# Fitting a nanobody to an HxlR-type helix-turn-helix protein

How can one binder cover exposed nonpolar side chains while satisfying the charged groups around them? This site on an HTH hxlR-type domain-containing protein poses that problem: its strands display valines flanked by arginines, and nearby helices mix hydrophobic, polar and acidic residues.

Target sequence: MDCQEPCPRYERAMGILGKKWTCIMLRCLMEQPRRFSDISSYVSGLSDRLLSQRLQELEEAGIVERQVYAQRPVVVEYSLTEKGQALRQVVSAIQVWADDWESMDVSPLTAQAATA

Starting nanobody: EVKLVESGGGLVQPGGSLRLSCAASGRISGIIVTGWYRQTPGKQRDLVAGITDSGRISYGDSVKGRFTISRDNTKNTVYLQMNSLKPEDTAVYYCAAFKLLGVTDILTEYWGQGTQVTVSS

Backbone model:
Amino acid sequence: MDCQEPCPRYERAMGILGKKWTCIMLRCLMEQPRRFSDISSYVSGLSDRLLSQRLQELEEAGIVERQVYAQRPVVVEYSLTEKGQALRQVVSAIQVWADDWESMDVSPLTAQAATA
Amino acid sequence: EVKLVESGGGLVQPGGSLRLSCAASGRISGIIVTGWYRQTPGKQRDLVAGITDSGRISYGDSVKGRFTISRDNTKNTVYLQMNSLKPEDTAVYYCAAFKLLGVTDILTEYWGQGTQVTVSS
């Protein structure tokens, strides 16, 4: 990695991926296409307004696409494009790091006291 | 808002044809589906034919091969050509437009007044 100069491509990627909730949303979409309400339920604490804004940004970036099915009722789903699916390695790496370093219900002080 | 003006419909013999038209006006930006739905008494409105903003076309199973939906984007008008009509096609036919607010799955529904199509000898 060249750390001597800014990398415009890396910075543009972080402008998308570095926003709160974005990688959590991408993880949700990695398994299957999802309705807006499914994503909203999966990502607790994310308002519908912000979810809508993030989905629009991901659509504009070519990472997410909307699919519409004329039926009764009309169905709208969001899915990853080929570009979006290419982020699987990134999302997985975040999960691996989180599994290794982020405790679930054990505070660092309690865990440290138990092992020290 | 969105206004839908329907034309067509009426009484026709089995095997006959009808053509329905639906002109949309008003704030039509954001419409993701325009199409035709039909209803018989005691049942919900069922898809007859729909066309999405991307141009994907869907037909109800009972009308495939007999009905054709088309769209004229310069007139914001959707057409339903109904051929080989059967008595079971008798229903009230509604033009509908579904407008998506942002990128949610919450839709605003706009419906025409409905027109009766009756297929009998």

Numbering runs sequentially along each chain, without an antibody scheme. Every structure and effect on binding here comes from computation, not experiment. Each design alters the running best, and its substitutions carry forward only if it ranks better.

## 1. R56I and V103Y

Problem: Binder R56 in CDR2 rests against target Y69. V103 in CDR3 touches target S52, Q56 and Y78, with a backbone hydrogen bond to Y78. What do R56I and V103Y do?

Solution: Predicted affinity rises, making this the running best. I56 has no lasting contact. Y103 keeps the backbone bond, lies along target helix residues S52, L55, Q56 and E59, and hydrogen-bonds to E59. Its larger, polar-tipped ring probably helps, though neither substitution is tested alone.

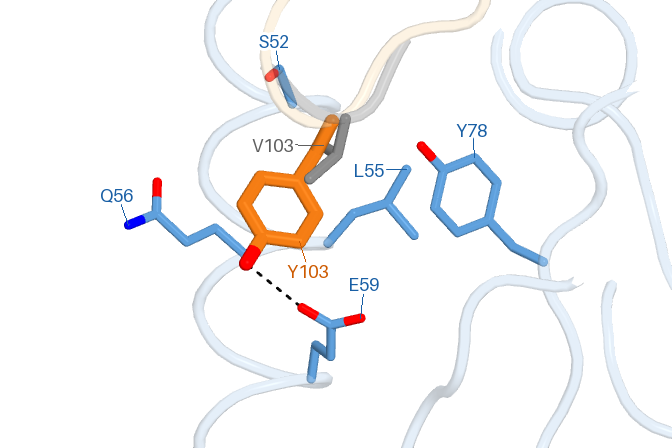
V103Y beside target S52, L55, Q56, E59 and Y78, with the old side chain gray, the new orange and the target blue. In every panel, a dashed line is a polar contact in that particular model; some don't hold up in repeat predictions, and the text doesn't count them.

## 2. I32W and D105Y

Problem: Binder I32 in CDR1 touches target V68, and D105 in CDR3 touches target F36. How do I32W and D105Y fare?

Solution: The design ranks far worse. The model cannot place it reliably, so no contacts explain the drop, though either large ring might crowd the interface.

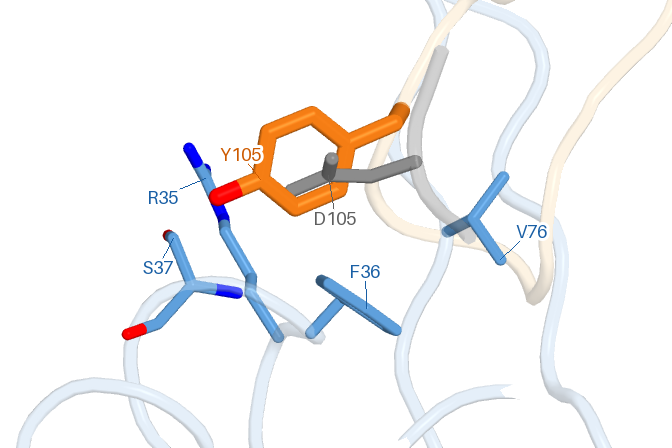
D105Y, overlaid on the earlier pose, with target R35, F36, S37 and V76.

## 3. I32Y and G102N

Problem: Binder I32 meets target V68, while G102 in CDR3 grazes target R66. What follows from I32Y and G102N?

Solution: This is a far poorer predicted binder, with no dependable pose. An aromatic ring may fit badly at position 32, but its effect is not isolated.

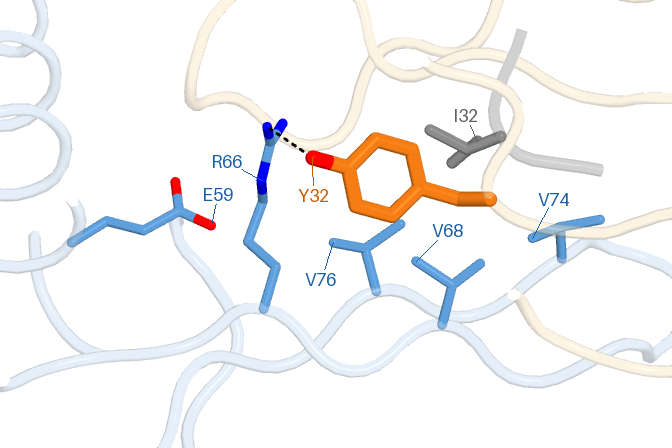
I32Y with target E59, R66, V68, V74 and V76.

## 4. S58Y and Y103V

Problem: Binder S58 in CDR2 brushes target A70, and Y103 lines the target helix, bonding to E59. Where do S58Y and Y103V rank?

Solution: Far worse, and the binding geometry is uncertain. Valine cannot supply tyrosine's side-chain hydrogen bond, but the starting design docks with valine, so Y58 may contribute too.

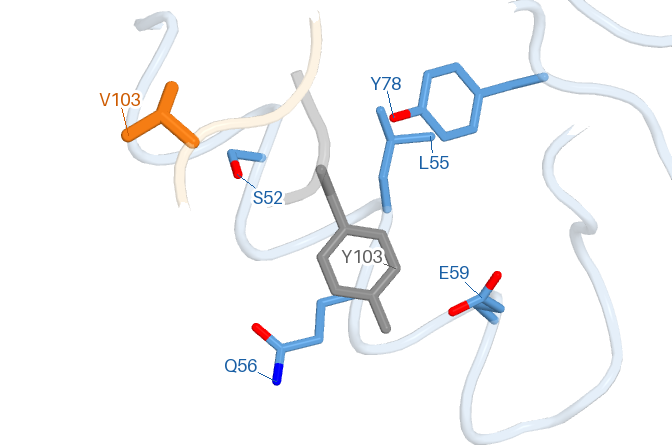
Y103V, overlaid on the earlier pose, with target S52, L55, Q56, E59 and Y78.

## 5. I32L and Y103R

Problem: Binder I32 contacts target V68, and Y103 bonds to the target's acidic E59. What happens with I32L and Y103R?

Solution: Predicted affinity falls. L32 still meets V68, but R103 finds no stable partner. Binder L100 also leaves target V76, and binder T104 loses its backbone bond to target Y78. A flexible cation apparently cannot replace the ring, even with an acid nearby.

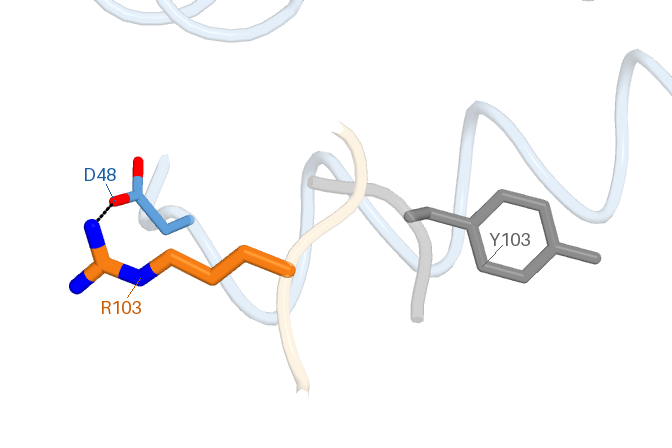
Y103R near target D48, with the old binder overlaid on the new pose.

## 6. I32N and E109D

Problem: Binder I32 covers target V68, and E109 in CDR3 forms a salt bridge with target R72. How do I32N and E109D compare?

Solution: The design is less likely to bind, by the model. N32 only skims target R66 and D109 loses the bridge, although Y103 gains a backbone bond to target S52. Asparagine probably suits the nonpolar patch poorly, and aspartate may be too short.

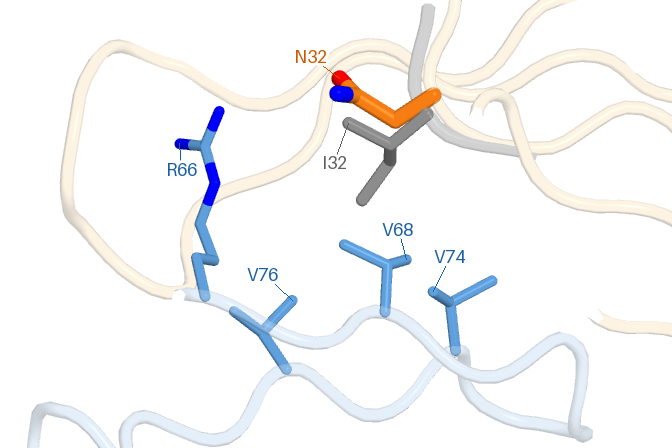
I32N with target R66, V68, V74 and V76.

## 7. D105N and E109D

Problem: Binder D105 sits against target F36, and E109 pairs with target R72. What comes of D105N and E109D?

Solution: The pair ranks worse. N105 still touches F36, but the salt bridge disappears again. Binder Y103 and T104 lose their backbone bonds to target Y78, and T104 leaves F36. New backbone bonds to target R72 and S52 apparently do not compensate.

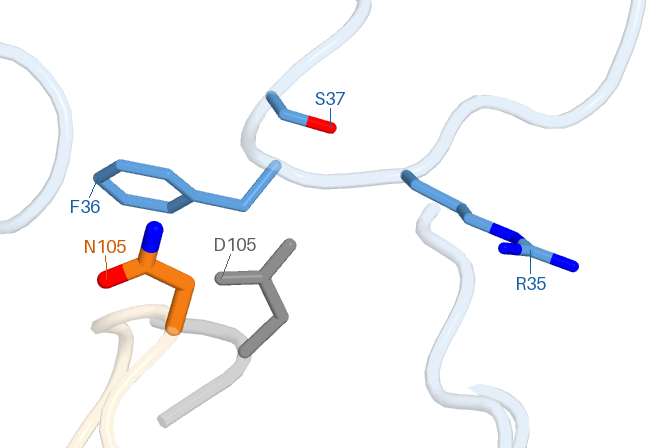
D105N with target R35, F36 and S37.

## 8. G50T and G102N

Problem: Binder G50 in CDR2 and G102 make glancing contact with target A70 and R66, respectively. What do G50T and G102N change?

Solution: Predicted affinity stays about level, so neither is kept. T50 rests on A70 and N102 makes a backbone bond to R66. Such gains may be offset by hydrogen bonds lost between binder Y37 and target Q71, and binder T104 and target Y78.

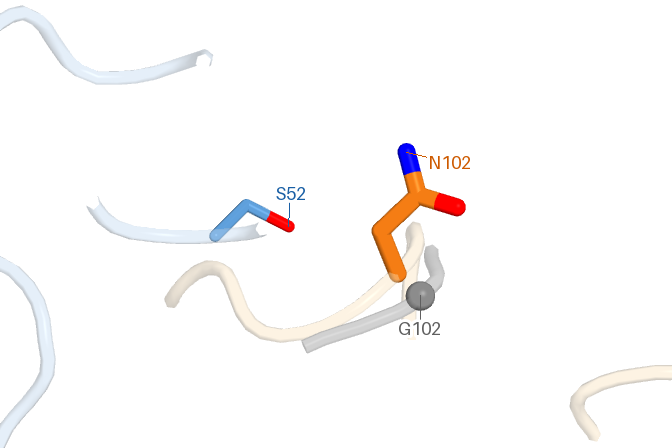
G102N near target S52.

## 9. G50I and E109Y

Problem: Binder G50 scarcely reaches target A70, while E109 bridges to target R72. What is the effect of G50I and E109Y?

Solution: They give a poorer predicted binder. I50 contacts A70, but Y109 merely grazes target P73. Binder V33 loses A70, and framework Y37 loses target Q71 and R72. The added packing probably cannot repay these losses and the missing charge pair.

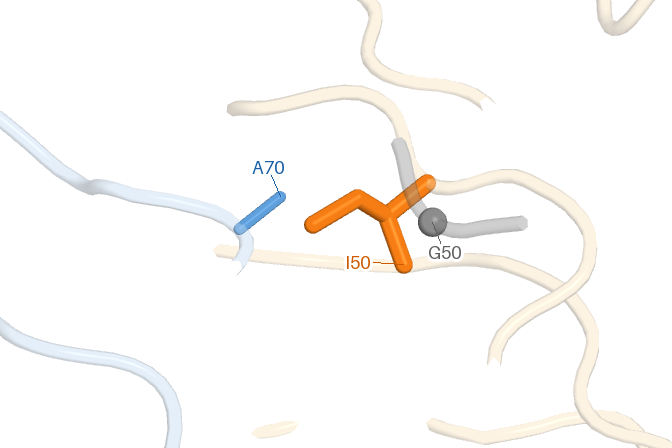
G50I beside target A70.

## 10. D53N and S58D

Problem: Binder D53 in CDR2 forms a salt bridge with target R66, and S58 lightly touches target A70. What if D53N and S58D move the negative charge?

Solution: Predicted affinity falls steeply, and no reliable pose emerges. Neutralizing the partner of R66 is a plausible cause, though D58 may share responsibility.

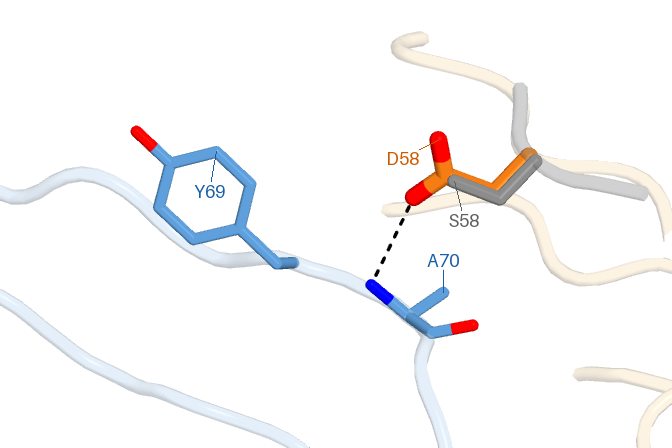
S58D with target Y69 and A70.

## 11. G50F and Y103K

Problem: Binder G50 lies at the edge of target A70, and Y103 spans the target helix from S52 to E59. How does the model judge G50F and Y103K?

Solution: It finds the design far less likely to bind and cannot settle its position. Phenylalanine may overfill the space at 50, while lysine, like arginine, gives up the ring at 103.

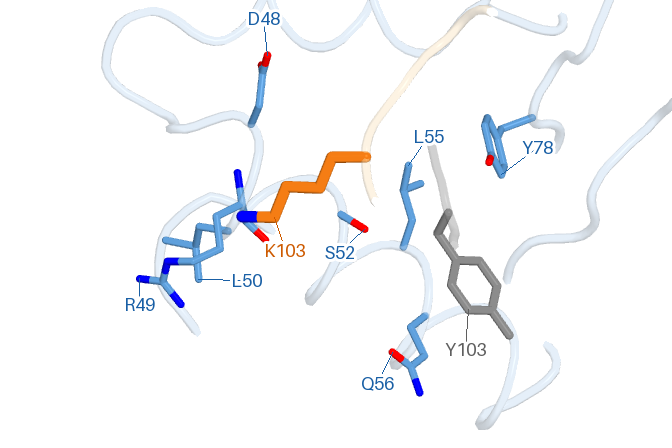
Y103K, overlaid on the earlier pose, with target residues including D48, S52, L55, Q56 and Y78.

## 12. S54T and S58E

Problem: Binder S54 in CDR2 has no consistent target contact, and S58 just brushes target A70. What do S54T and S58E bring?

Solution: The design ranks better and becomes the running best. T54 remains unengaged, while E58 hydrogen-bonds to target Q71 and the A70 backbone. Binder Y37 shifts its bond from Q71 to A70, V33 trades target A70 and V74 for V68, and Y103 adds a backbone bond to target S52. Glutamate's reach is the likelier source of the gain.

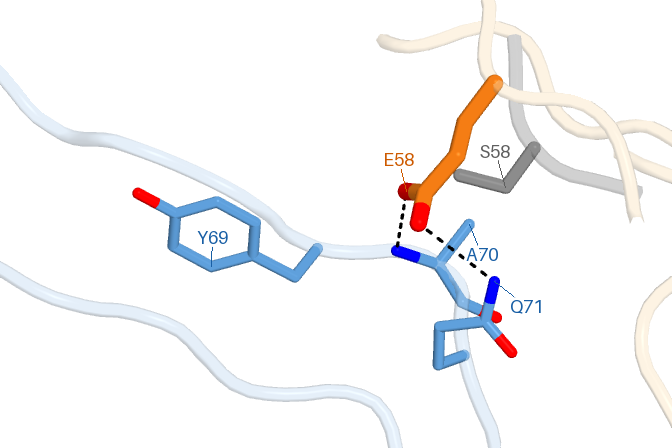
S58E with target Y69, A70 and Q71.

## 13. V33L and Y103H

Problem: Binder V33 in CDR1 now touches target V68, and Y103 lines the helix and bonds to target E59. Where do V33L and Y103H lead?

Solution: To a better predicted binder, the new running best. L33 spans target V68, A70 and V74. H103 retains the bonds to target S52, E59 and Y78. Binder D105 gains a bond to the target F36 backbone and binder L107 reaches target V76, while E58 releases Q71. Leucine plausibly covers the nonpolar patch more fully while histidine preserves a polar ring.

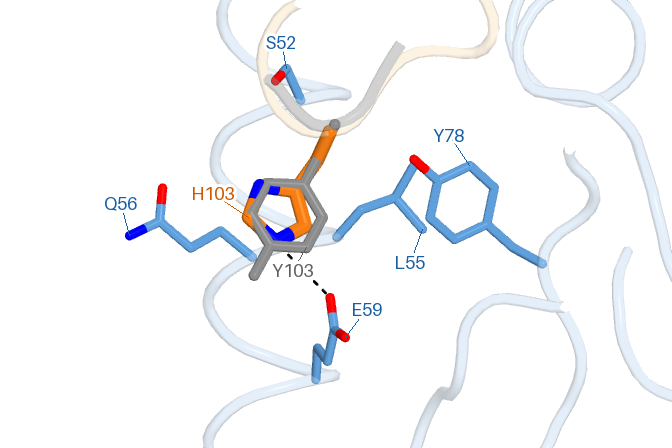
Y103H with target S52, L55, Q56, E59 and Y78.

## 14. D53Q and L100I

Problem: Binder D53 pairs with target R66, and L100 in CDR3 leans on target R66 and V76. How do D53Q and L100I perform?

Solution: Predicted affinity falls. I100 keeps both contacts, whereas Q53 has no steady partner. The lost salt bridge is the likely cost, despite a new backbone bond between binder G102 and R66.

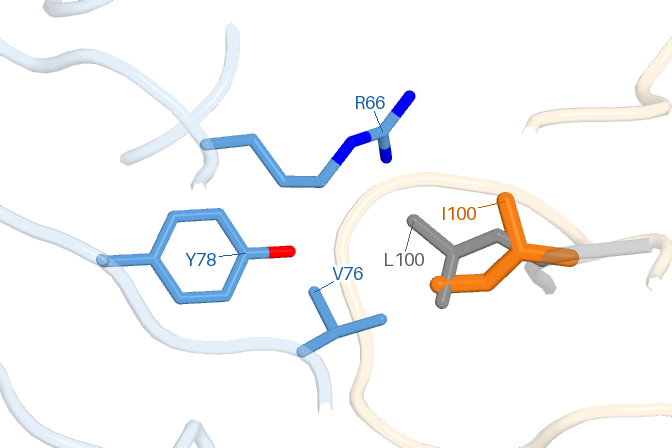
L100I with target R66, V76 and Y78.

## 15. H103I and T104Y

Problem: Binder H103 bonds to target S52, E59 and Y78. Its neighbor T104 touches target F36 and makes a backbone bond to Y78. What results from H103I and T104Y?

Solution: The design ranks far worse. Y104 still meets F36 but lacks the Y78 bond, and I103 only skims target D48. Binder L100 also loses target R66 and V76, suggesting that this stretch of CDR3 has slipped from its seat.

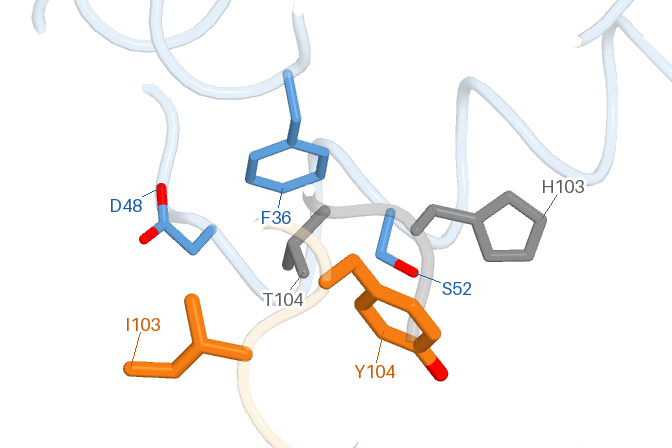
H103I and T104Y with target F36, D48 and S52, the old binder overlaid on the new pose.

## 16. E58N and T104S

Problem: Binder E58 touches target A70 and bonds to its backbone, while T104 engages target F36 and Y78. What do the smaller side chains of E58N and T104S do?

Solution: Binding becomes less likely, by the model. N58 only grazes target V68 and A70, S104 hardly reaches F36 and Y78, and H103 loses its backbone bond to Y78. Glutamate's length and threonine's methyl group may both matter.

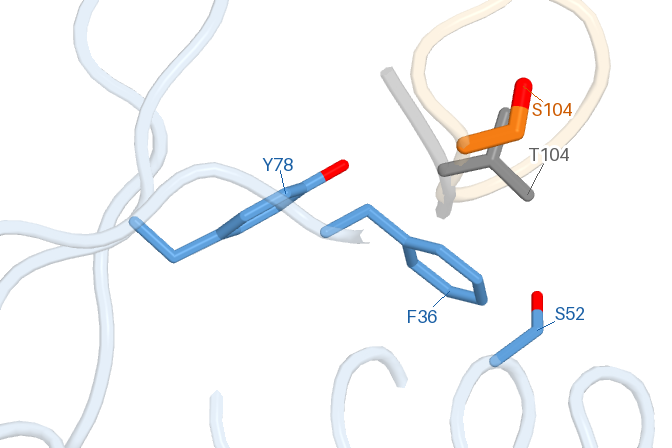
T104S with target F36, S52 and Y78.

## 17. L33V and H103F

Problem: Binder L33 covers target V68, A70 and V74, and H103 hydrogen-bonds to target E59. How do L33V and H103F rank?

Solution: They rank worse. V33 touches that patch only faintly. F103 lies along the helix and keeps the backbone bonds, but its ring cannot hydrogen-bond to E59. Either loss could explain the result.

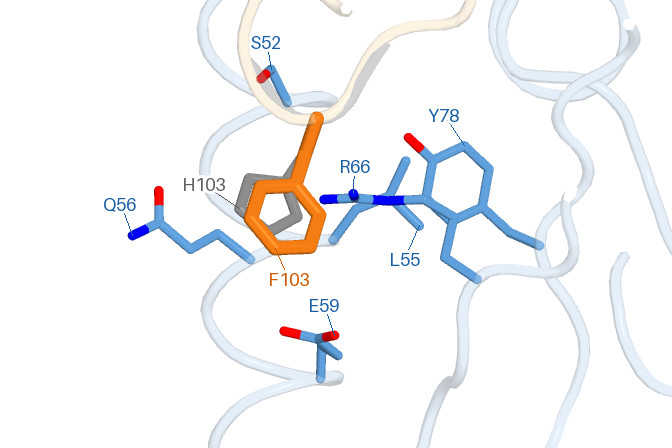
H103F with target S52, L55, Q56, E59, R66 and Y78.

## 18. L33V and L107I

Problem: Binder L33 rests on target V68, A70 and V74, and L107 in CDR3 on target V74 and V76. What about L33V with L107I?

Solution: This is a poorer predicted binder. V33 keeps only A70, and I107 only V74. Hydrogen bonds from binder H103 to target Y78 and binder D105 to target S37 also go. Leucine, branching farther from the backbone, probably spreads better over this surface.

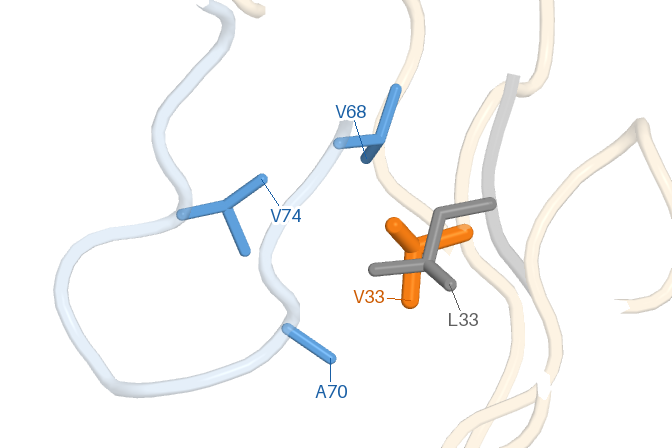
L33V with target V68, A70 and V74.

## 19. L33Y and D105Q

Problem: Binder L33 occupies the nonpolar patch around target V68. D105 touches target F36 and hydrogen-bonds to the S37 side chain and the backbones of both. What do L33Y and D105Q yield?

Solution: Predicted affinity falls sharply, leaving no trustworthy pose to interpret. Tyrosine may be too bulky, and the longer, neutral glutamine may miss aspartate's hydrogen bonds.

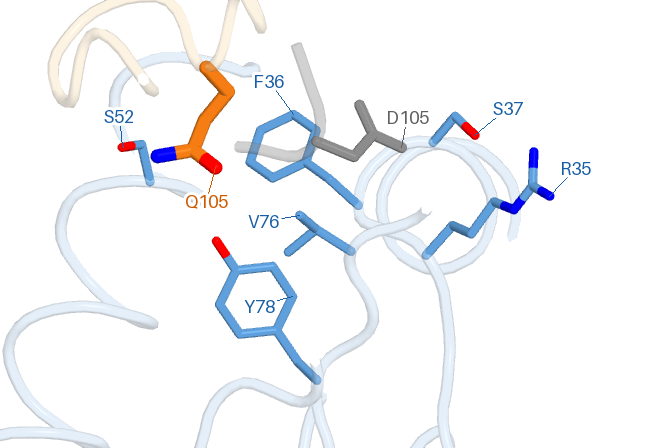
D105Q, overlaid on the earlier pose, with target residues including R35, F36 and S37.

## What the target wants

Design 13 is the overall best. It carries V33L, S54T, R56I, S58E and V103H, ranks far better than the start, and has a confidently predicted interface.

Final sequence: EVKLVESGGGLVQPGGSLRLSCAASGRISGIILTGWYRQTPGKQRDLVAGITDTGIIEYGDSVKGRFTISRDNTKNTVYLQMNSLKPEDTAVYYCAAFKLLGHTDILTEYWGQGTQVTVSS

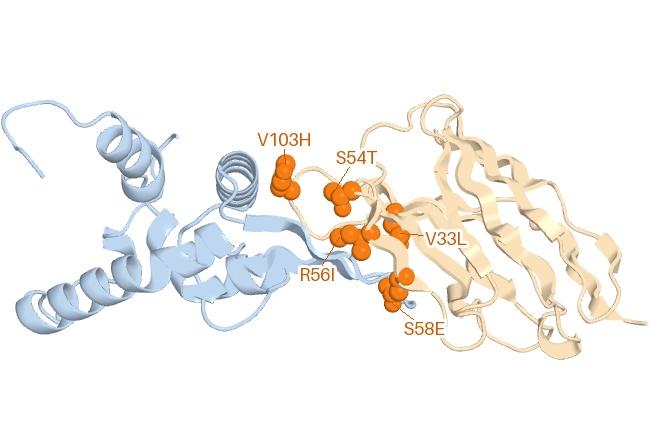
The final complex, with the target pale blue, the binder pale orange and side chains that differ from the start as orange spheres.

The predictions favor aliphatic cover for target V68, A70, V74 and V76, supplied by binder I32, L33, L100 and L107 with help from the ring of F98. Around that patch they favor acids: binder D53 for target R66, E109 for target R72, E58 for the target A70 backbone, and D105 for target F36 and S37. Framework Y37, L47 and W111 also rest against the target loop from A70 to R72.

At binder position 103, the model prefers a polar ring, histidine or tyrosine, that lies along the helix and bonds to target E59. Beside it, threonine at 104 suits target F36 and Y78.

Designs rank worse when they put aromatics at binder positions 32, 33, 50, 58, 104 or 105, place cations or aliphatic residues at 103, neutralize the interface acids, or shorten E109. Because substitutions come in pairs, each preference remains an inference from computed comparisons.